# Tuning a minibinder against KptA, side chain by side chain

Our target was KptA, a putative RNA 2'-phosphotransferase from Nostoc, or possibly one domain of it: MSDSRLVKISKYLSKYLRHTPDAIGIKLAPSGWVAVDELLTACAKNKFPISRQKLEAVVESNEKQRFSFDSTGTLIRANQGHSIKVDLQVSAQ

We began with this 66-residue minibinder: SKFKRKILRLVRKIEKSKDPRKAFYKYWKKYFNILDEMIEAGLSAKQIERILKDWDELEDDFFPNQ

Co-folded model of the target and the binder:
């Protein structure tokens, strides 16, 4: 768990899943969830490919529990508060 | 270290801002540039996490779980 590349992945995922999902072209469900396959595809399209294995390593290694998979392992979310959902709801007015 | 000082400078600017949530958006590019510099300089994952800790904790304070 000392791979500096995993640190970079973790910090970008936190930003995308909490604040700027539109920077990689994804939309979060109202509860913050997004499909793992959608996230990985979007990251790859934006020059930041992440293998599923590295994604799992980031989720499992984070002692602050910044991310969760759902019970099926097909959805992921950040567990911290999201800024962008509030802004997007206001903008949709 | 110079990296820690760079991160603390950003943290102080956010703490002094009248709108800290917007200040995070203003400085995110610099945060990731510093992260990239640390990787290029060969710092370990533990060193990088320690240097980023003050920003990461401040971010959690302003964007808590809902």
């Amino acid at each position: 768990m000392s791979d500096s590349r995993l640190v970079k992945i973790s910090k970008y995922l936190s930003k995308y899943l909490r604040h700027t999902p539109d920077a990689i072209g994804i939309k979060l469900a109202p509860s913050g969830w997004v499909a793992v396959d959608e996230l990985l595809t979007a990251c790859a399209k934006n020059k930041f490919p992440i293998s599923r294995q590295k994604l799992e390593a980031v989720v499992e290694s984070n002692e602050k529990q910044r991310f969760s998979f759902d019970s099926t392992g097909t959805l992921i979310r950040a567990n911290q508060g999201h800024s962008i959902k509030v802004d997007l709801q206001v903008s949709a007015q | 270290s110079k990296f820690k000082r760079k991160i603390l400078r950003l943290v102080r600017k956010i703490e002094k801002s009248k709108d800290p949530r917007k200040a995070f958006y203003k400085y995110w590019k610099k945060y990731f540039n510093i992260l990239d510099e640390m990787i290029e300089a060969g710092l370990s994952a533990k060193q990088i996490e320690r240097i980023l800790k003050d920003w990461d904790e401040l971010e959690d304070d302003f964007f808590p779980n809902q």

Let us first get our bearings. The site was a positively charged helical face of the target, bearing Lys8, Lys11, Tyr12, Lys15, Arg18 and His19, with Arg66 and Gln80 to Ser83 in nearby loops. The binder met it with its second and third helices and its C-terminal tail.

Every structure and effect here came from comparing computed models of the complex, and nothing was measured. Each step was made on the best design so far, the incumbent, and judged against it. Substitutions came in pairs, so their individual effects remained a matter of inference.

## Glu49Arg + Asp60Gln

With Glu49Arg + Asp60Gln, predicted binding was weaker, and the starting design stayed the incumbent. The binder's Glu49 had formed a salt bridge with target Lys11, and Asp60 had paired with target Arg18 and Arg66. Arginine kept only the packing on target Val7, while glutamine found no lasting partner. Binder Leu52 also lost Lys11. Removing acids opposite so basic a surface probably explained the decline.

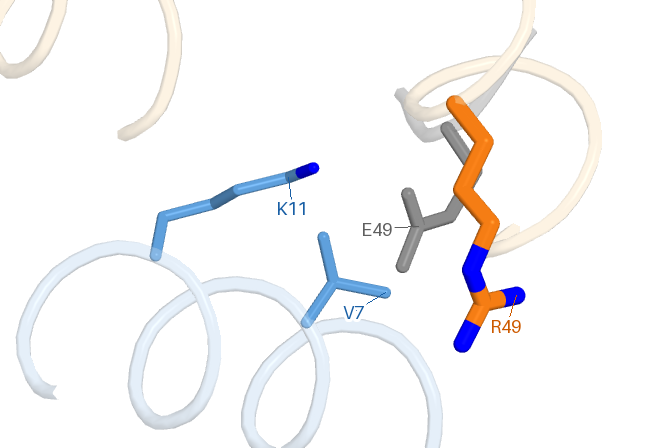
Glu49Arg is shown near target Val7 and Lys11, with the old side chain gray, the new one orange and target residues blue. In every panel, a dashed line is a polar contact in that particular model; some don't hold up in repeat predictions, and the text doesn't count them.

## Leu43Ile + Phe63Leu

Leu43Ile + Phe63Leu left predicted binding essentially unchanged and was not kept. Binder loop position 43 only grazed target Ser4 with either side chain. In the tail, Phe63 had rested on target His19 and Ser83, whereas leucine rested on Arg18 and His19. Binder Glu59 gained a hydrogen bond to target Ser14, and binder Phe32 lost target Lys15, so gains and losses may have cancelled.

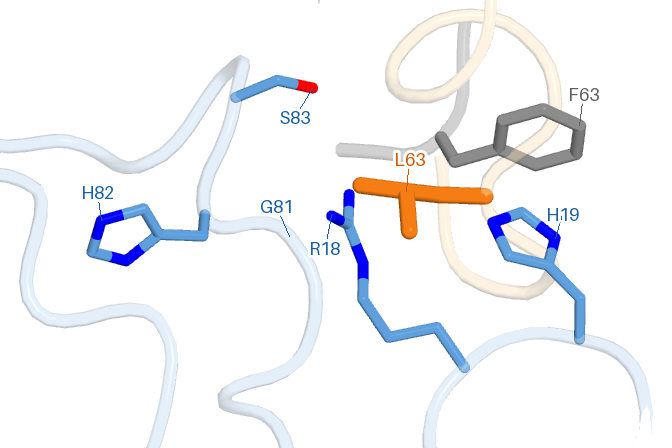
Phe63Leu is shown with target Arg18, His19 and Gly81 to Ser83.

## Tyr25Lys + Glu59Asp

Predicted binding was stronger with Tyr25Lys + Glu59Asp, which became the incumbent. Here the contacts offered little explanation. Binder Tyr25 had packed on target Thr20 and hydrogen-bonded to Ser83, yet lysine merely brushed Thr20. Asp59 preserved glutamate's salt bridge to target Arg18 and hydrogen bond to His19, and binder Tyr31 newly packed on target Lys11. Perhaps the shorter acid held the same partners with less flexibility to give up.

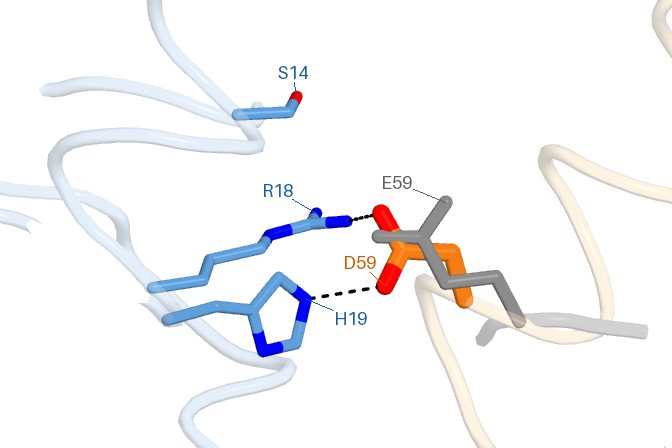
Glu59Asp is shown with target Ser14, Arg18 and His19.

## Ile39Phe + Glu49Gln

Ile39Phe + Glu49Gln gave weaker predicted binding and was dropped. On the binder's second helix, Phe39 lay against target Ser4 and Lys8 just as isoleucine had, so its bulk reached no new partner. Gln49 still packed on target Val7 but, being neutral, could not form the salt bridge to Lys11. That missing charge was the more visible suspect.

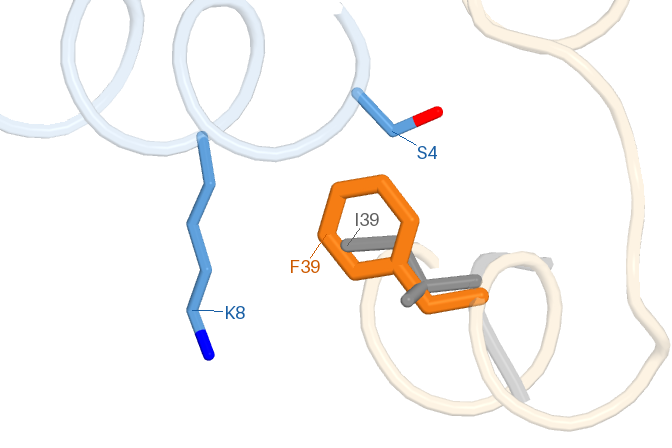
Ile39Phe is shown with target Ser4 and Lys8.

## Phe32Asn + Leu52Val

Predicted binding became much weaker with Phe32Asn + Leu52Val, and the incumbent stood. Think of the long stems of lysines as a greasy surface: binder Phe32 had covered target Lys11 and Lys15, together with Tyr12. Asparagine touched only Tyr12, though it added a hydrogen bond there. Binder Val52 scarcely reached Lys11, where leucine had packed. Neighboring contacts shifted too, and the new polar ones apparently could not replace the lost nonpolar cover.

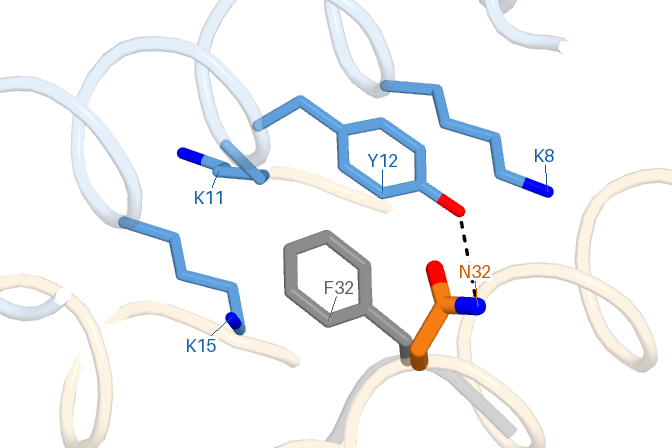
Phe32Asn is shown with target Lys8, Lys11, Tyr12 and Lys15.

## Phe32Tyr + Ala45Glu

Phe32Tyr + Ala45Glu was also rejected, with far weaker predicted binding. Binder Tyr32 kept phenylalanine's partners and added a hydrogen bond to the backbone of target Lys11. Position 45, on the third helix, moved from target Ser2 to Val7, and binder Tyr31 lost Lys11. These changes hardly explained so large a fall. Burying a hydroxyl, or pressing a charge against valine, might have been costly.

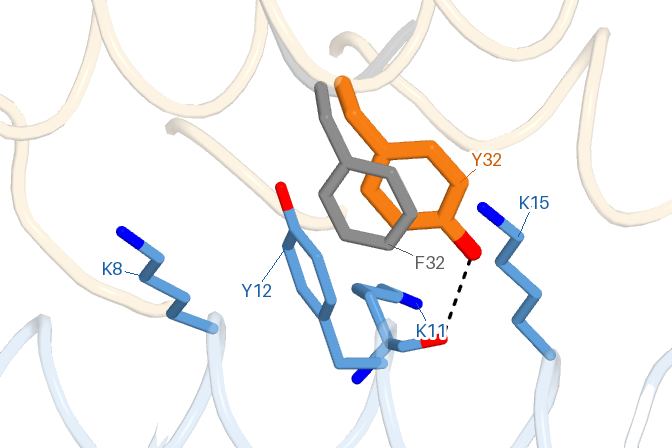
Phe32Tyr is shown with target Lys8, Lys11, Tyr12 and Lys15.

## Asp36Asn + Asp60Asn

Exchanging acids for amides in Asp36Asn + Asp60Asn weakened predicted binding, so the incumbent remained. At binder position 36, a salt bridge to target Lys8 became a hydrogen bond. Position 60 gave up its bridges to target Arg18 and Arg66 and only skimmed Arg18 and Gln80. Since asparagine is nearly aspartate's shape, this pointed toward charge mattering at one or both positions.

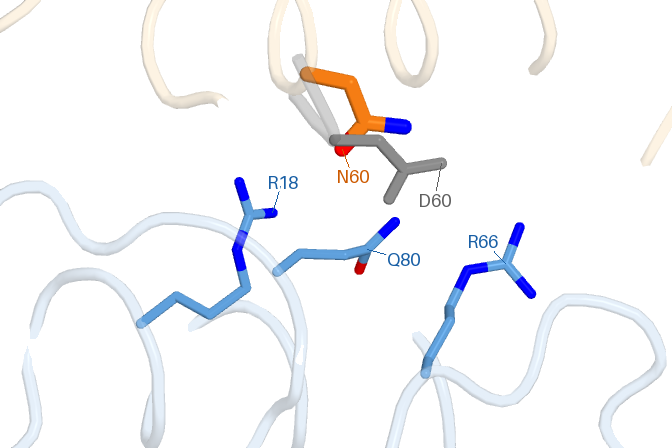
Asp60Asn is shown with target Arg18, Arg66 and Gln80.

## Leu35Asn + Asp60Gln

Leu35Asn + Asp60Gln made predicted binding much weaker and was discarded. The complex could not be modelled reliably, so we can speak only of what was removed: binder Leu35 had packed on target Lys8 and Lys11, and Asp60 had engaged Arg18 and Arg66. Asp60Gln had accompanied a smaller loss earlier, which cast suspicion on Leu35Asn, although the background differed.

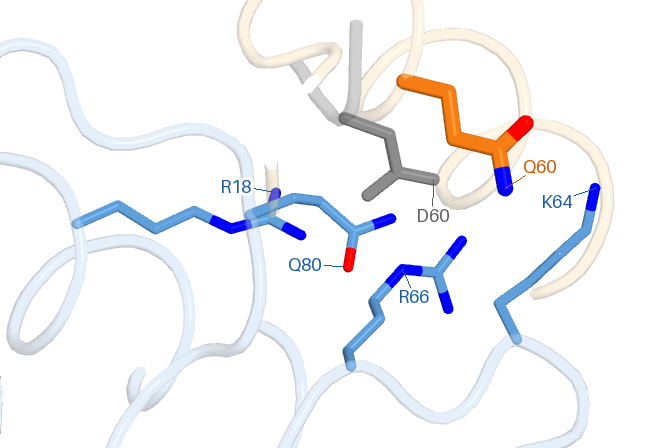
Asp60Gln is shown with target Arg18, Lys64, Arg66 and Gln80, with the variant laid onto the earlier design's pose.

## Ala45Val + Asn65Asp

Predicted binding held about level with Ala45Val + Asn65Asp, leaving the incumbent in place. Binder Val45 packed on target Asp3 and Val7 instead of Ser2. In the tail, Asn65 had grazed target Leu88, while aspartate packed on Gln80 and Leu88 and hydrogen-bonded to His82. But binder Leu35, Ile39 and Glu49 each lost some packing, perhaps offsetting these gains at the edges.

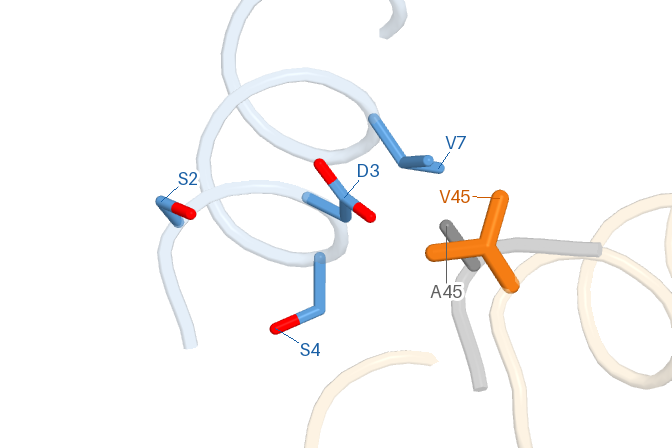
Ala45Val is shown with target Ser2, Asp3, Ser4 and Val7.

## Arg21Lys + Glu49Lys

Arg21Lys + Glu49Lys led to weaker predicted binding and was set aside. Binder Arg21 had packed on target Ser83 and hydrogen-bonded to its backbone; the shorter lysine held neither contact. Binder Lys49 kept target Val7 but put a positive charge where glutamate had paired with Lys11. Either change could have hurt.

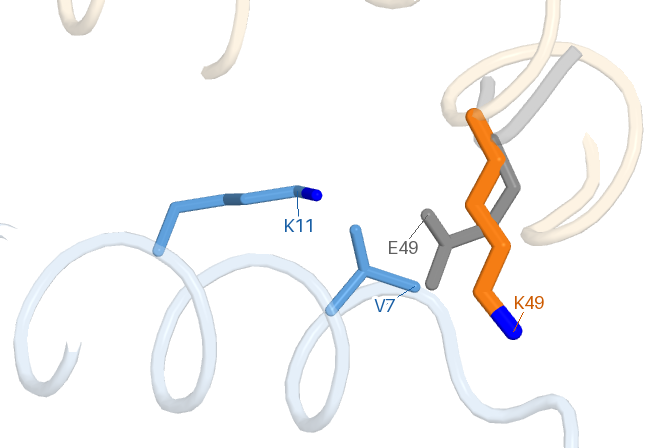
Glu49Lys is shown with target Val7 and Lys11.

## Arg21Asp + Asp60Glu

For Arg21Asp + Asp60Glu, predicted binding was weaker, and we kept the incumbent. Notice that binder Glu60 retained the salt bridges to target Arg18 and Arg66 and even reached Lys64. Binder Asp21, however, lost arginine's backbone hydrogen bond and barely met target Ser83. That loss may have dominated, or the longer acid may have fitted less comfortably than its contacts suggested.

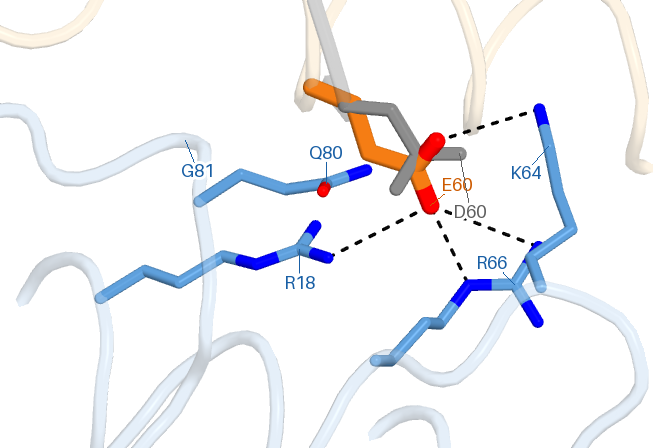
Asp60Glu is shown with target Arg18, Lys64, Arg66, Gln80 and Gly81.

## Asp36Pro + Asn65Gln

Asp36Pro + Asn65Gln weakened predicted binding and went no further. Proline removed the binder's salt bridge to target Lys8 and, lacking a backbone amide hydrogen, may have strained the second helix. Binder Gln65 gained packing on target Leu88 and a hydrogen bond to the backbone of His82, apparently too little to compensate.

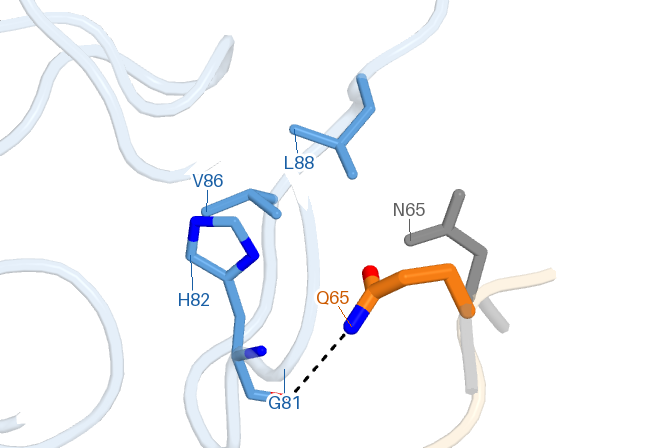
Asn65Gln is shown with target Gly81, His82, Val86 and Leu88.

## Leu35Glu + Leu43Phe

With Leu35Glu + Leu43Phe, predicted binding was far weaker, and the pair was rejected. No trustworthy arrangement of the complex emerged. You might expect an acid to suit target Lys8 and Lys11, but binder Leu35 had supplied nonpolar packing against them. Binder Leu43 had hardly touched target Ser4, making position 35 the likelier cause.

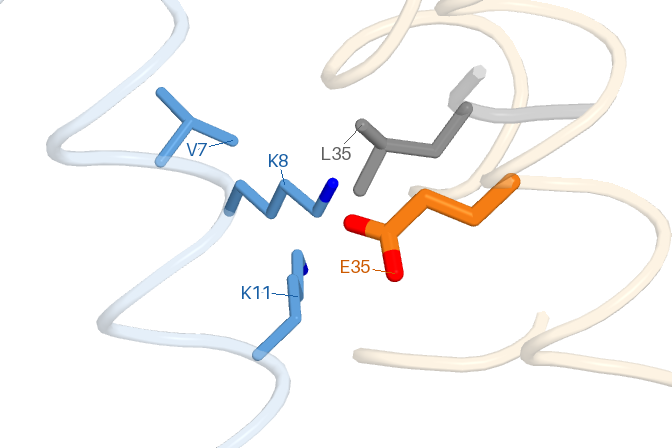
Leu35Glu is shown with target Val7, Lys8 and Lys11.

## Phe32Leu + Asp59Gln

Much weaker predicted binding followed Phe32Leu + Asp59Gln, so the incumbent stayed. Binder Leu32 retained target Tyr12 but lost Lys11 and Lys15, suggesting that hydrophobicity without the broad ring was insufficient. Binder Gln59 hydrogen-bonded to target His19 and packed against it, but surrendered aspartate's salt bridge to Arg18.

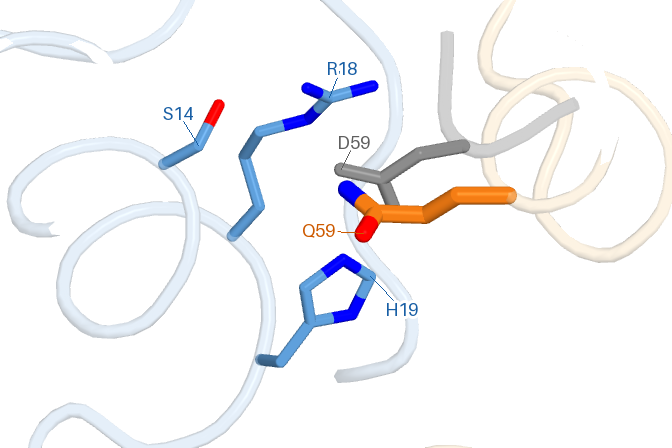
Asp59Gln is shown with target Ser14, Arg18 and His19.

## Phe24Leu + Trp28Met

Phe24Leu + Trp28Met produced stronger predicted binding and took over as the incumbent. Binder Phe24 had made no lasting target contact, whereas leucine packed on target His19. One helical turn along, Met28 kept tryptophan's contacts with target Lys15 and His19. The smaller, more adaptable side chains may have let the helix settle around the histidine.

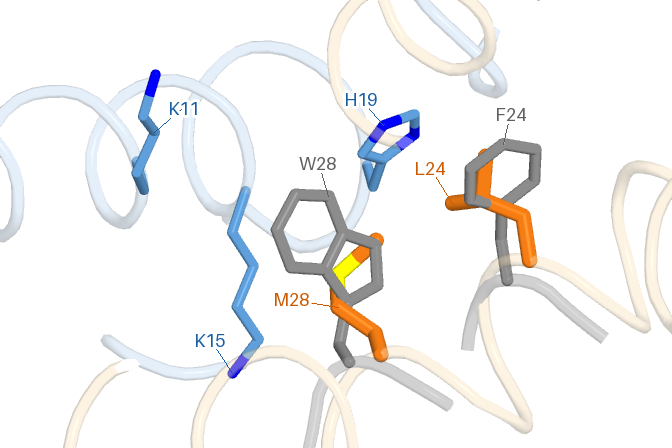
Phe24Leu + Trp28Met is shown with target Lys11, Lys15 and His19.

## Met28Trp + Ile39Val

Predicted binding was weaker after Met28Trp + Ile39Val, which was not retained. The restored binder tryptophan touched target Lys15 and His19, as methionine had. Binder Val39, a carbon shorter than isoleucine, lost target Lys8 and only brushed Ser4. The result fitted a preference for methionine, but the lost packing could equally have accounted for it.

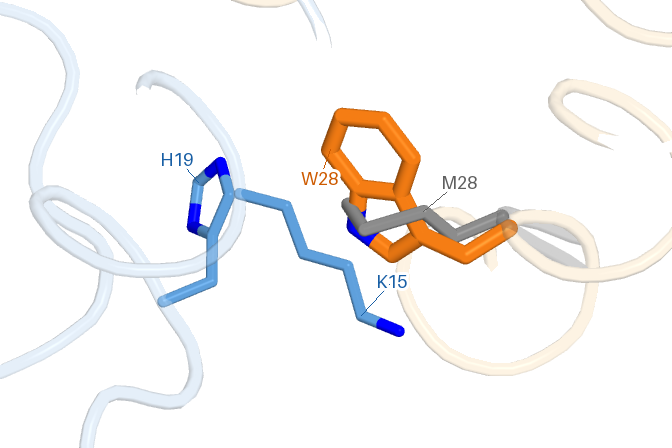
Met28Trp is shown with target Lys15 and His19.

## Asp56Lys + Asp60Ser

Asp56Lys + Asp60Ser left predicted binding far weaker and the incumbent unchanged. The modelled complex was too uncertain to read new contacts from. Binder Asp56 had paired with target Lys11, and Asp60 with Arg18 and Arg66. Reversing one charge and removing the other plausibly turned attraction into repulsion along the third helix.

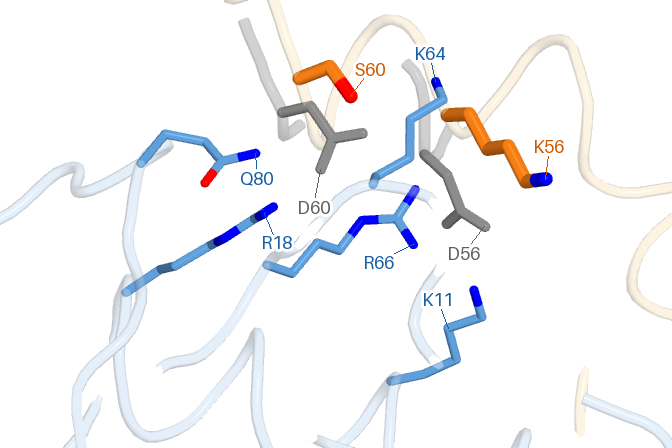
Asp56Lys + Asp60Ser is shown with target Lys11, Arg18, Lys64, Arg66 and Gln80, with the variant laid onto the earlier design's pose.

## What the target asked of a binder

The best design carried Phe24Leu + Tyr25Lys + Trp28Met + Glu59Asp: SKFKRKILRLVRKIEKSKDPRKALKKYMKKYFNILDEMIEAGLSAKQIERILKDWDELDDDFFPNQ

Its interface was modelled with confidence, and its predicted binding was much stronger than that of the starting design.

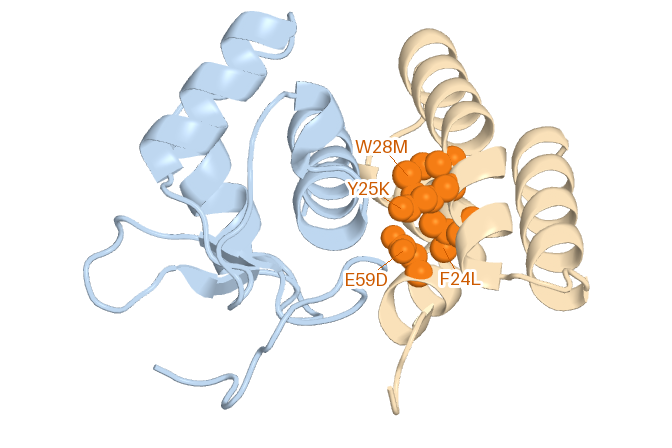
The final complex is shown with the target pale blue, the binder pale orange and the side chains that differ from the start as orange spheres.

So what should we take away, remembering that no substitution was tested alone? On the binder's second helix, the predictions favored nonpolar cover for target Lys8, Lys11, Tyr12 and Lys15, centered on Phe32 and Leu35 and flanked by Ile39, with Leu52 helping from the third helix. Beside target His19, they favored the combination of binder Leu24 and Met28 over the original aromatics.

Around that patch, they favored binder acids facing target bases: Asp36 for Lys8, Asp56 for Lys11, Asp59 for Arg18, and Asp60 for Arg18 and Arg66. Binder Glu49 also looked worth keeping, although its bridge to Lys11 was absent from the final model, as did Arg21, which reached the backbone of target Ser83. Binder positions 43, 45, 63 and 65 tolerated modest changes without a predicted gain.

The predictions argued against neutralizing or reversing those acids, placing a polar residue at binder position 35, or replacing Phe32, even with tyrosine. Extra contacts at the edges never made up for disturbing this central patch or its salt bridges.